Designing a minibinder against a Bacillaceae phosphotransferase B domain protein

The target is a protein from Bacillaceae that contains a sporulation initiation phosphotransferase B C-terminal domain. The site spans a face of beta strands, their connecting loops and a neighboring helical stretch. It is rich in acidic side chains, with some aromatic and aliphatic ones among them.

The target sequence is: MTKRDTIEILRHTRHDWLNKIQLIKANLTLQRFERIDELIEEIVMEAQHESSLSNINAPKLAELFLTFHWDPKMFKLEYEVWNSDINLGEFDEALYYTFISMFDMLEEVLDEINDNNLLVSIQKDENIIRFFFDISGIIKKKASVEKWFAEQSLFNVENKTINEKECTFECILHSK

The 64-residue binder starts as: MFFRRLRLPKDPEAQLEAMLEILEEVFGPDADYYQERLRRHFKRQGGKPVSYRFFRRLLRRARR

The predicted pose of the binder on its target:
């Protein structure tokens, strides 16, 4: 796990806000007022999910997600955290390495010339924490995806759909 | 252009129905696939509301 100093973190945060401001200014110049409204809603929603992610008691996983966009990647990462009472402290390190291996697999299997995107949705239902994954992009190596599914020891991969238009799956953790 | 009906119903099933209607309007004859995908996601979540982010991901495919 890589820790970053405070100045580096602040620099990236400043660049993120400047990029958001620049997008709003560009659309204002083009008089795309409905698009500006959408951008603001996206920014608010992103901030809410970042806050929720920070509150799941999983600092390694949270840092991995929050800093994902700091380096160029084959895909963009989107995430949502649906519940305020999610506690992943028991699983933080295992999830961290699981997601690293998933990101590495996706770098290998996604077609690099598309607008690739991964959505991770985290949800709690009683003693079950459910991860839903939706991959937008063209999968070049389906066998490598199936291999990654089979190699998971932390959780079983369930409800898989892989075709030319869709790659979705779920992972379930039982917490105590 | 007035695509934004942001005030979706609070009831999860009413919200799903509204989203399905928007998909029909946007995709026309091709809507069946995206509607099925939304229904599967709704069922997968145990009848809880579909996230606006997931719904928007489906809509973005109309722009491609």
């Amino acid at each position: 796990m890589t820790k970053r100093d405070t100045i580096e973190i602040l620099r990236h945060t400043r660049h993120d806000w400047l990029n958001k401001i620049q997008l709003i200014k560009a659309n204002l110049t083009l008089q795309r007022f409905e698009r500006i409204d959408e951008l603001i809603e996206e920014i608010v929603m992103e901030a809410q999910h970042e806050s929720s992610l920070s509150n799941i008691n999983a600092p390694k996983l949270a840092e991995l997600f929050l800093t994902f966009h700091w380096d160029p990647k084959m895909f963009k990462l989107e995430y949502e955290v649906w519940n305020s009472d999610i506690n992943l402290g028991e699983f933080d390190e295992a999830l961290y390495y699981t997601f690293i291996s998933m990101f590495d697999m996706l770098e290998e299997v996604l077609d690099e010339i598309n607008d690739n995107n991964l959505l991770v949705s985290i949800q709690k239902d009683e003693n079950i924490i459910r991860f839903f994954f939706d991959i937008s992009g063209i999968i070049k190596k389906k066998a490598s995806v199936e291999k990654w599914f089979a190699e998971q020891s932390l959780f079983n991969v369930e409800n898989k759909t892989i075709n030319e238009k869709e790659c979705t799956f779920e992972c379930i953790l039982h917490s105590k | 252009m007035f695509f934004r009906r942001l005030r979706l119903p609070k009831d999860p099933e009413a919200q799903l129905e509204a989203m399905l209607e928007i998909l029909e309007e946007v995709f026309g004859p091709d809507a069946d696939y995206y509607q099925e995908r939304l229904r599967r996601h709704f069922k997968r979540q145990g009848g809880k509301p579909v996230s606006y982010r997931f719904f928007r991901r489906l809509l973005r495919r109309a722009r491609r």

All structures here are computed models of the two proteins together, and the binding outcomes are predicted from them, not measured. Each candidate makes swaps in the template, meaning the best binder so far, and is compared with it. The first template is the starting design, which the model cannot place reliably on the target.

The first candidate is evaluated with K48Y and R53L, which are predicted to help binding. The binder now has a defined position, with L53, in its third helix, resting against target E78, E80 and L119. Its loop residue Y48 makes no lasting contact. Leucine against leucine is a plausible source of the gain, though the swaps are not separated. Both go into the template.

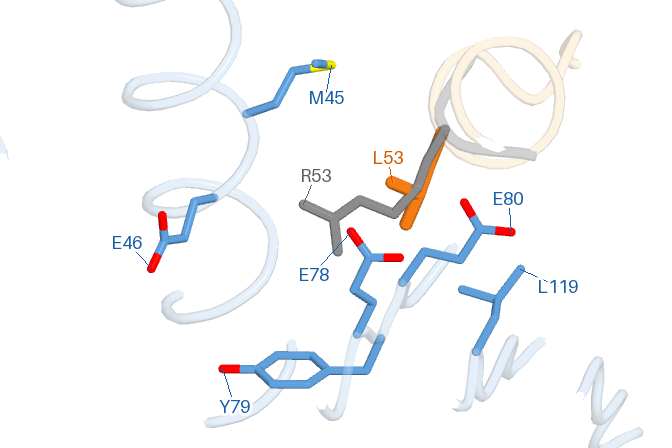
R53L near target E78, E80 and L119, with the old side chain gray, the new one orange and target residues blue. In every panel, a dashed line is a polar contact in that particular model; the text counts only contacts that most of the models share.

The F3M and Y33P variant shows reduced binding in the model, and its placement becomes uncertain. Binder F3 has no steady partner, but Y33, in the second helix, lies against target K165 and hydrogen bonds to its backbone. Proline lacks that hydroxyl and tends to disrupt helices, making it the likelier cause.

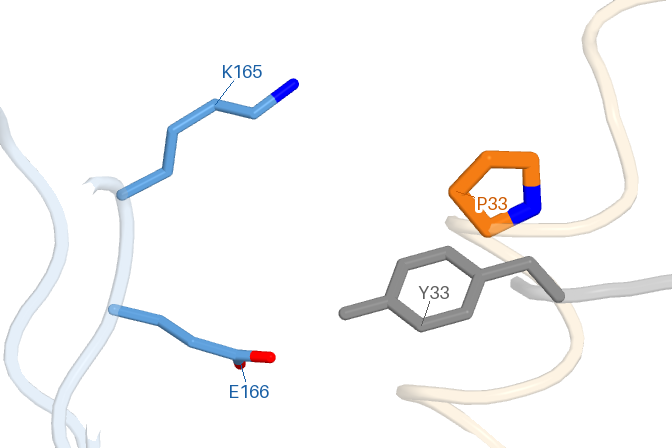
Y33P beside target K165 and E166.

With R44H, predicted binding goes down. In the binder's second helix, R44 lies across target F132 and forms a salt bridge with E170. Histidine is shorter and mostly neutral, so it probably cannot do both jobs, and the complex is no longer well defined.

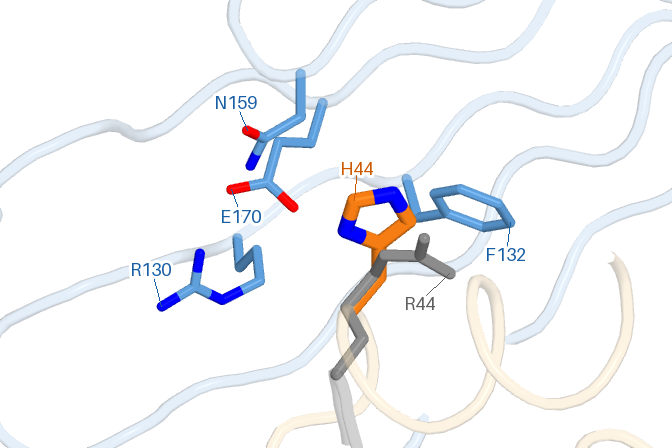
R44H with target F132 and E170.

According to the model, M1S with Q45F greatly decreases binding, leaving no dependable docking. Binder M1 has no regular contact, while Q45, in the second helix, touches target W82 and Q123 and makes a backbone hydrogen bond to the latter. The ring might fit poorly here, but either swap could be responsible.

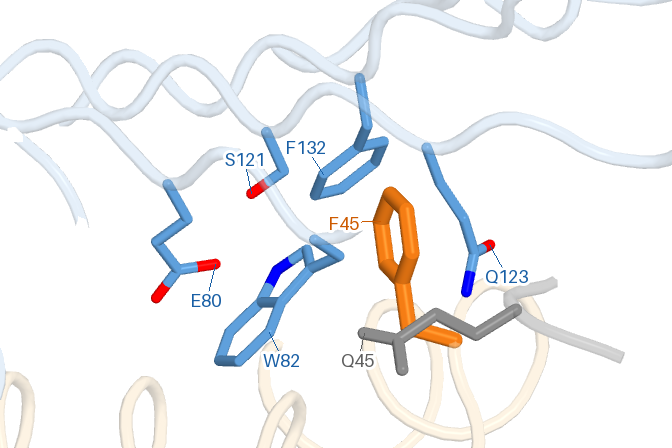
Q45F near target W82, S121, Q123 and F132.

For Q45F with R57S, predicted binding persists at about the same strength, so the template stays. Binder F45 keeps the old contacts and adds target S121 and F132. The ring can evidently fit, which leaves the previous result unexplained. In the third helix, S57 gives up arginine's salt bridges to target E78 and D134 but hydrogen bonds to D134 and S136. A gain at one position could be masking a loss at the other.

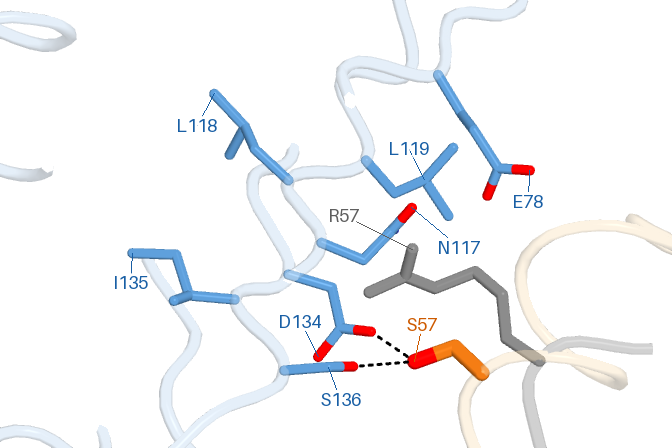
R57S among target E78, N117, D134 and S136.

The next candidate carries F3R and S51T, which hurt predicted binding and leave the orientation in doubt. Binder S51, in a loop, hydrogen bonds to target E80 and sits against W82. Threonine keeps the hydroxyl, but its methyl may crowd that spot. The new charge at position 3, previously without a stable contact, could also matter.

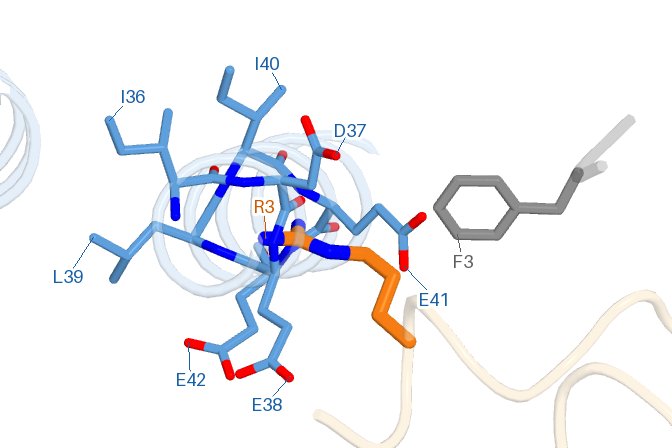
F3R laid onto the earlier pose, near target D37, E38 and E41.

The R37M and L53F variant shows much weaker predicted binding, with no trustworthy placement. From the binder's second helix, R37 forms a salt bridge with target D134 and leans on E166. Methionine removes that charge, while phenylalanine may be too bulky where leucine meets target L119.

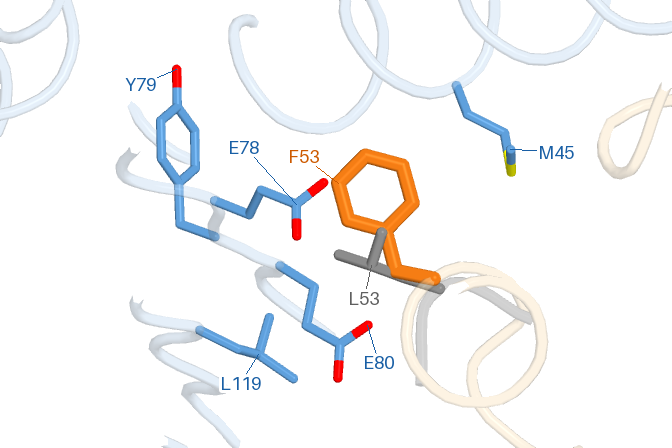
L53F laid onto the earlier pose, near target E78, E80 and L119.

With R37A and R64Y, modelled binding goes down sharply and the binder again fails to settle. Its terminal R64 only grazes target D115, so the lost salt bridge from position 37 to target D134 is the stronger suspect. Both candidates lacking that arginine fare badly, though each has a second swap.

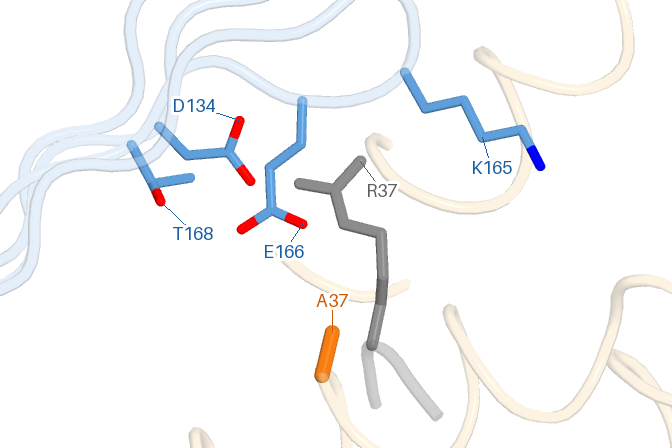
R37A with target D134, K165 and E166.

According to the model, R57Y decreases binding, and the docking becomes unreliable. Binder R57 pairs with target E78 and D134, hydrogen bonds to N117 and the D134 backbone, and touches L119. Since serine is tolerated here alongside Q45F, the trouble may be the rigid ring more than the lost charge.

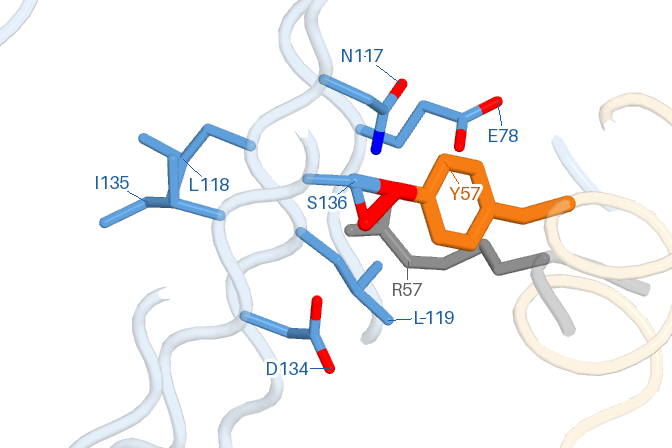
R57Y among target E78, N117, L119 and D134.

For R5M with L53K, predicted binding strength shrinks and no clear arrangement emerges. Binder R5 has no consistent partner. Lysine at 53 might seem suited to target E78 and E80, but it replaces a branched nonpolar group beside target L119, which may be the greater cost.

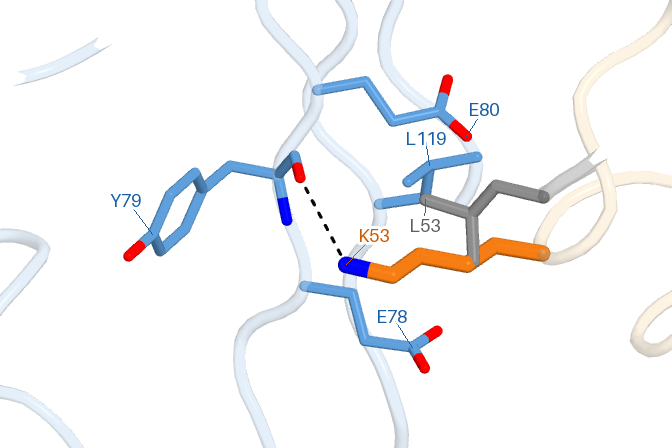
L53K near target E78, E80 and L119.

Next come M1H and R56H, which are predicted to hurt binding severely. Binder R56, in the third helix, bridges target E42 on a helix and E78 on a strand. Histidine probably lacks the reach and charge to span them, and the model cannot seat this variant with confidence. Position 1 has no steady contact to lose.

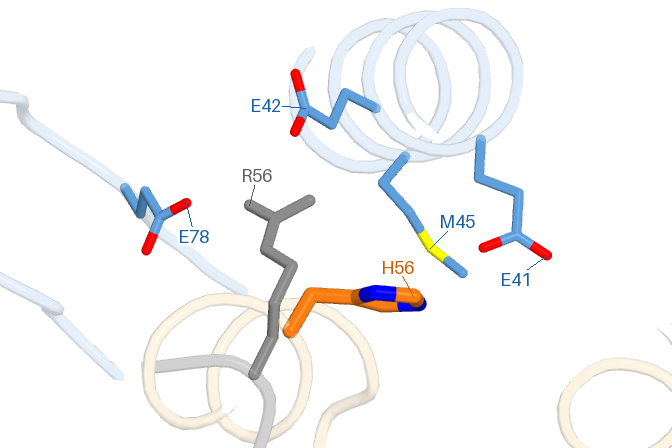
R56H with target E42 and E78.

The R40F and R56E variant shows greatly reduced binding in the model, again without a settled position. Phenylalanine removes a salt bridge from the binder's second helix to target E166. Glutamate at 56 puts a negative charge where target E42 and E78 would be expected to repel it. Either could explain the loss.

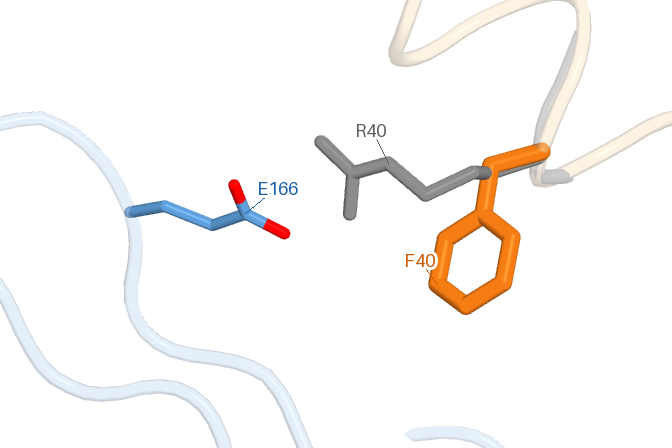
R40F laid onto the earlier pose, beside target E166.

With Q45M and R64Q, predicted binding goes up. Binder M45 lies against target W82 and S121, giving up the Q123 contacts, and Q64 brushes target D115 much as arginine does. Elsewhere, binder L53 loses touch with target E80, and binder F54 with target F132. A flexible nonpolar chain against tryptophan may outweigh these losses, though the swaps are not separated. Both join the template.

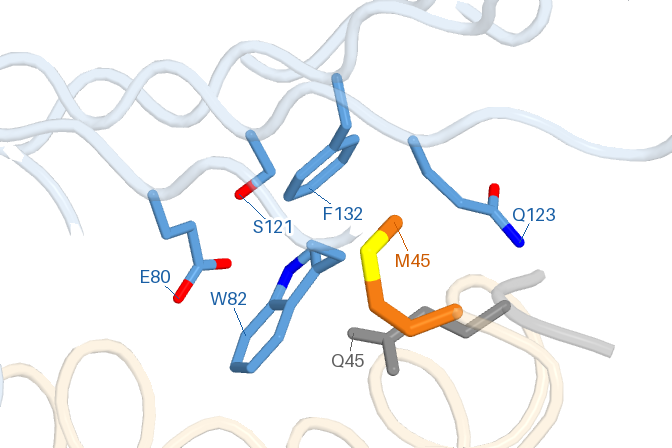
Q45M near target W82, S121 and Q123.

According to the model, G46D with L53A decreases binding. The binder's loop glycine skims target Q123, whereas aspartate comes close to the like charge of target D125. Alanine at 53 hardly reaches target E80 and L119, where leucine rests on E78 and L119. Despite new hydrogen bonds elsewhere, binder H41 loses its own to target E80. Repulsion and poorer packing probably both contribute.

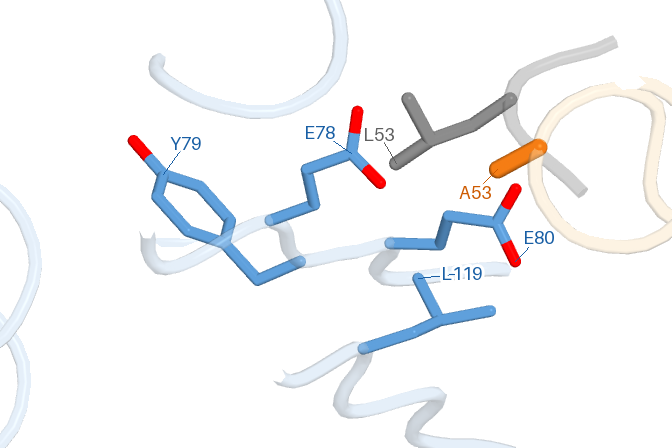
L53A with target E78, E80 and L119.

For R7K with L53H, computed binding strength shrinks. Lysine, in the binder's opening loop, does not keep arginine's salt bridge to target E34. Histidine touches target E80 in place of E78 and L119, again suggesting that the nonpolar contact matters. Hydrogen bonds from binder Y33 to target E166 and binder H41 to target E80 also disappear.

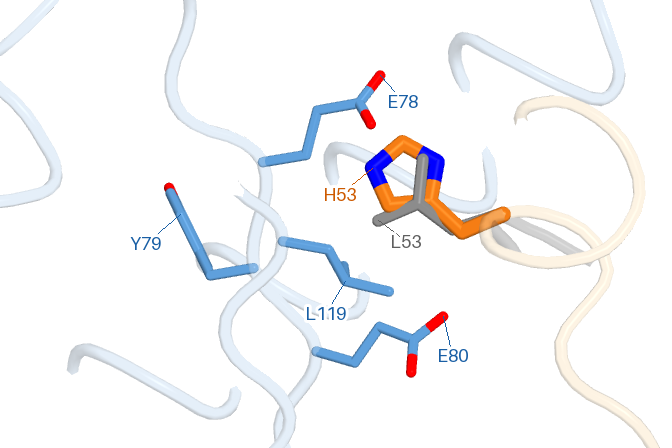
L53H near target E78, E80 and L119.

Another candidate pairs L16Y with Y48L, which help predicted binding. Neither position, one in the binder's first helix and one in a loop, holds a contact with the target before or after. Binder M45 regains target Q123, but the contacts do not really explain the gain. Both swaps carry forward.

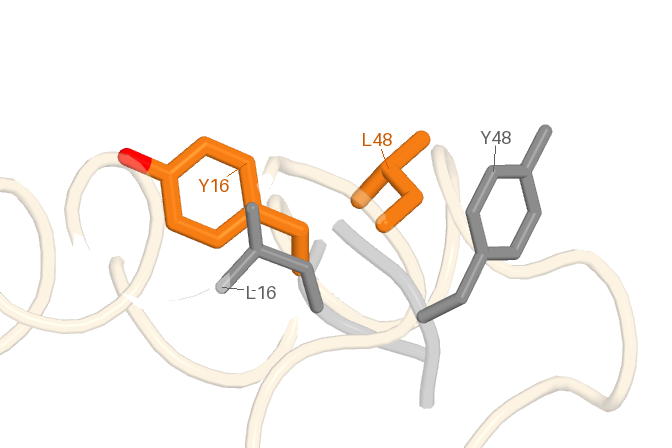
L16Y and Y48L, with no target residue close enough to be drawn.

The R57Q variant shows greatly improved binding in the model. Glutamine gives up the salt bridges to target E78 and D134, but hydrogen bonds to both side chain and backbone of N117 and D134, nestling against them, L119 and S136. An amide can both donate and accept hydrogen bonds, and it seems to fit this polar niche better than the longer arginine. Farther off, binder D30 and Y33 gain bonds to target K165 and N163 respectively, while a few other contacts lapse. This becomes the template.

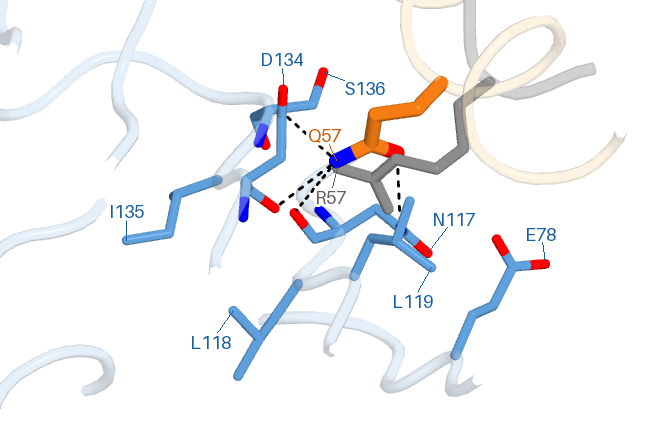
R57Q among target N117, L119, D134 and S136.

With P9A and L53R, predicted binding goes down. Binder position 9 has no lasting contact either way. Leucine 53 now sits among the target's M45, H49 and L119. Arginine keeps L119 and gains a salt bridge to target E78 and a hydrogen bond to the Y79 backbone, but leaves the two helical residues. Binder Y52 also loses the target's M45, and binder Q57 loses a hydrogen bond to target N117. The new charge pairing apparently does not repay the disturbed fit.

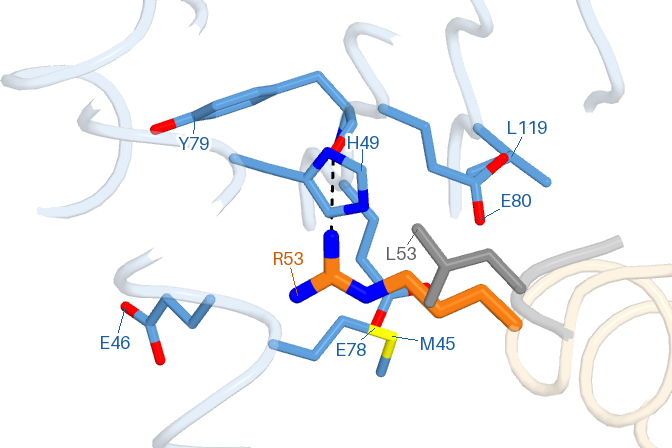
L53R with target M45, H49, E78, Y79 and L119.

According to the model, R44A decreases binding steeply. Alanine still touches target F132, but the salt bridge to E170 and the backbone hydrogen bond to Q123 are gone. Binder D30 and Y33 also lose their hold around target K165. Taken with the histidine result, this suggests that the long, charged side chain anchors the second helix.

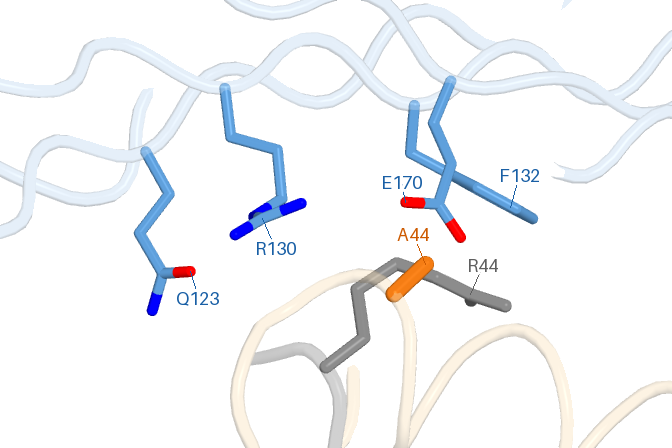
R44A with target Q123, F132 and E170.

The best design is the R57Q candidate, which differs from the start by L16Y, Q45M, K48L, R53L, R57Q and R64Q. It is predicted to bind far better than the start, with a confidently modelled interface.

Its sequence is: MFFRRLRLPKDPEAQYEAMLEILEEVFGPDADYYQERLRRHFKRMGGLPVSYLFFRQLLRRARQ

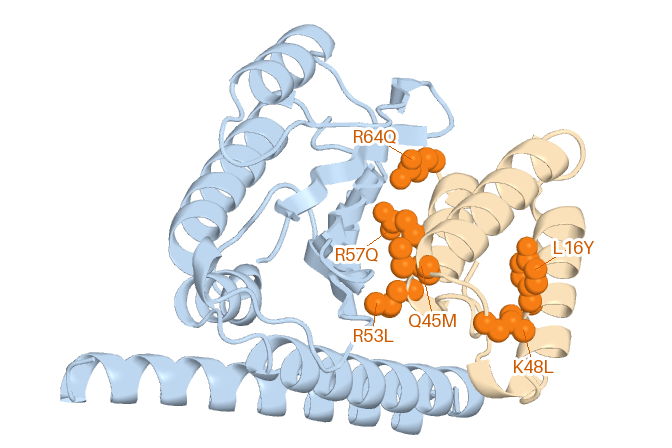
The final complex, with the target pale blue, the binder pale orange and side chains that differ from the start as orange spheres.

The predictions favor a binder whose second and third helices meet the target's acids with long, positive side chains. The clearest case is binder R44, reaching over target F132 to E170. Paired swaps also support arginine at binder 37 for target D134 and E166, at 56 for E42 and E78, and less directly at 40 for E166. Binder R60 and R61 add contacts but are untested.

Positive charge is not favored everywhere. Binder position 57 does best with glutamine, hydrogen bonding to target N117 and D134. Position 53 appears to want leucine against the target's M45, H49 and L119, although every alternative comes with a second swap. The models also favor keeping methionine at 45 and serine at 51 against target W82, and tyrosine at 33 beside target K165. They argue against shortening the anchoring arginines, putting tyrosine at 57 or proline in the second helix, and placing acids at 46 or 56, near the target's own negative charges.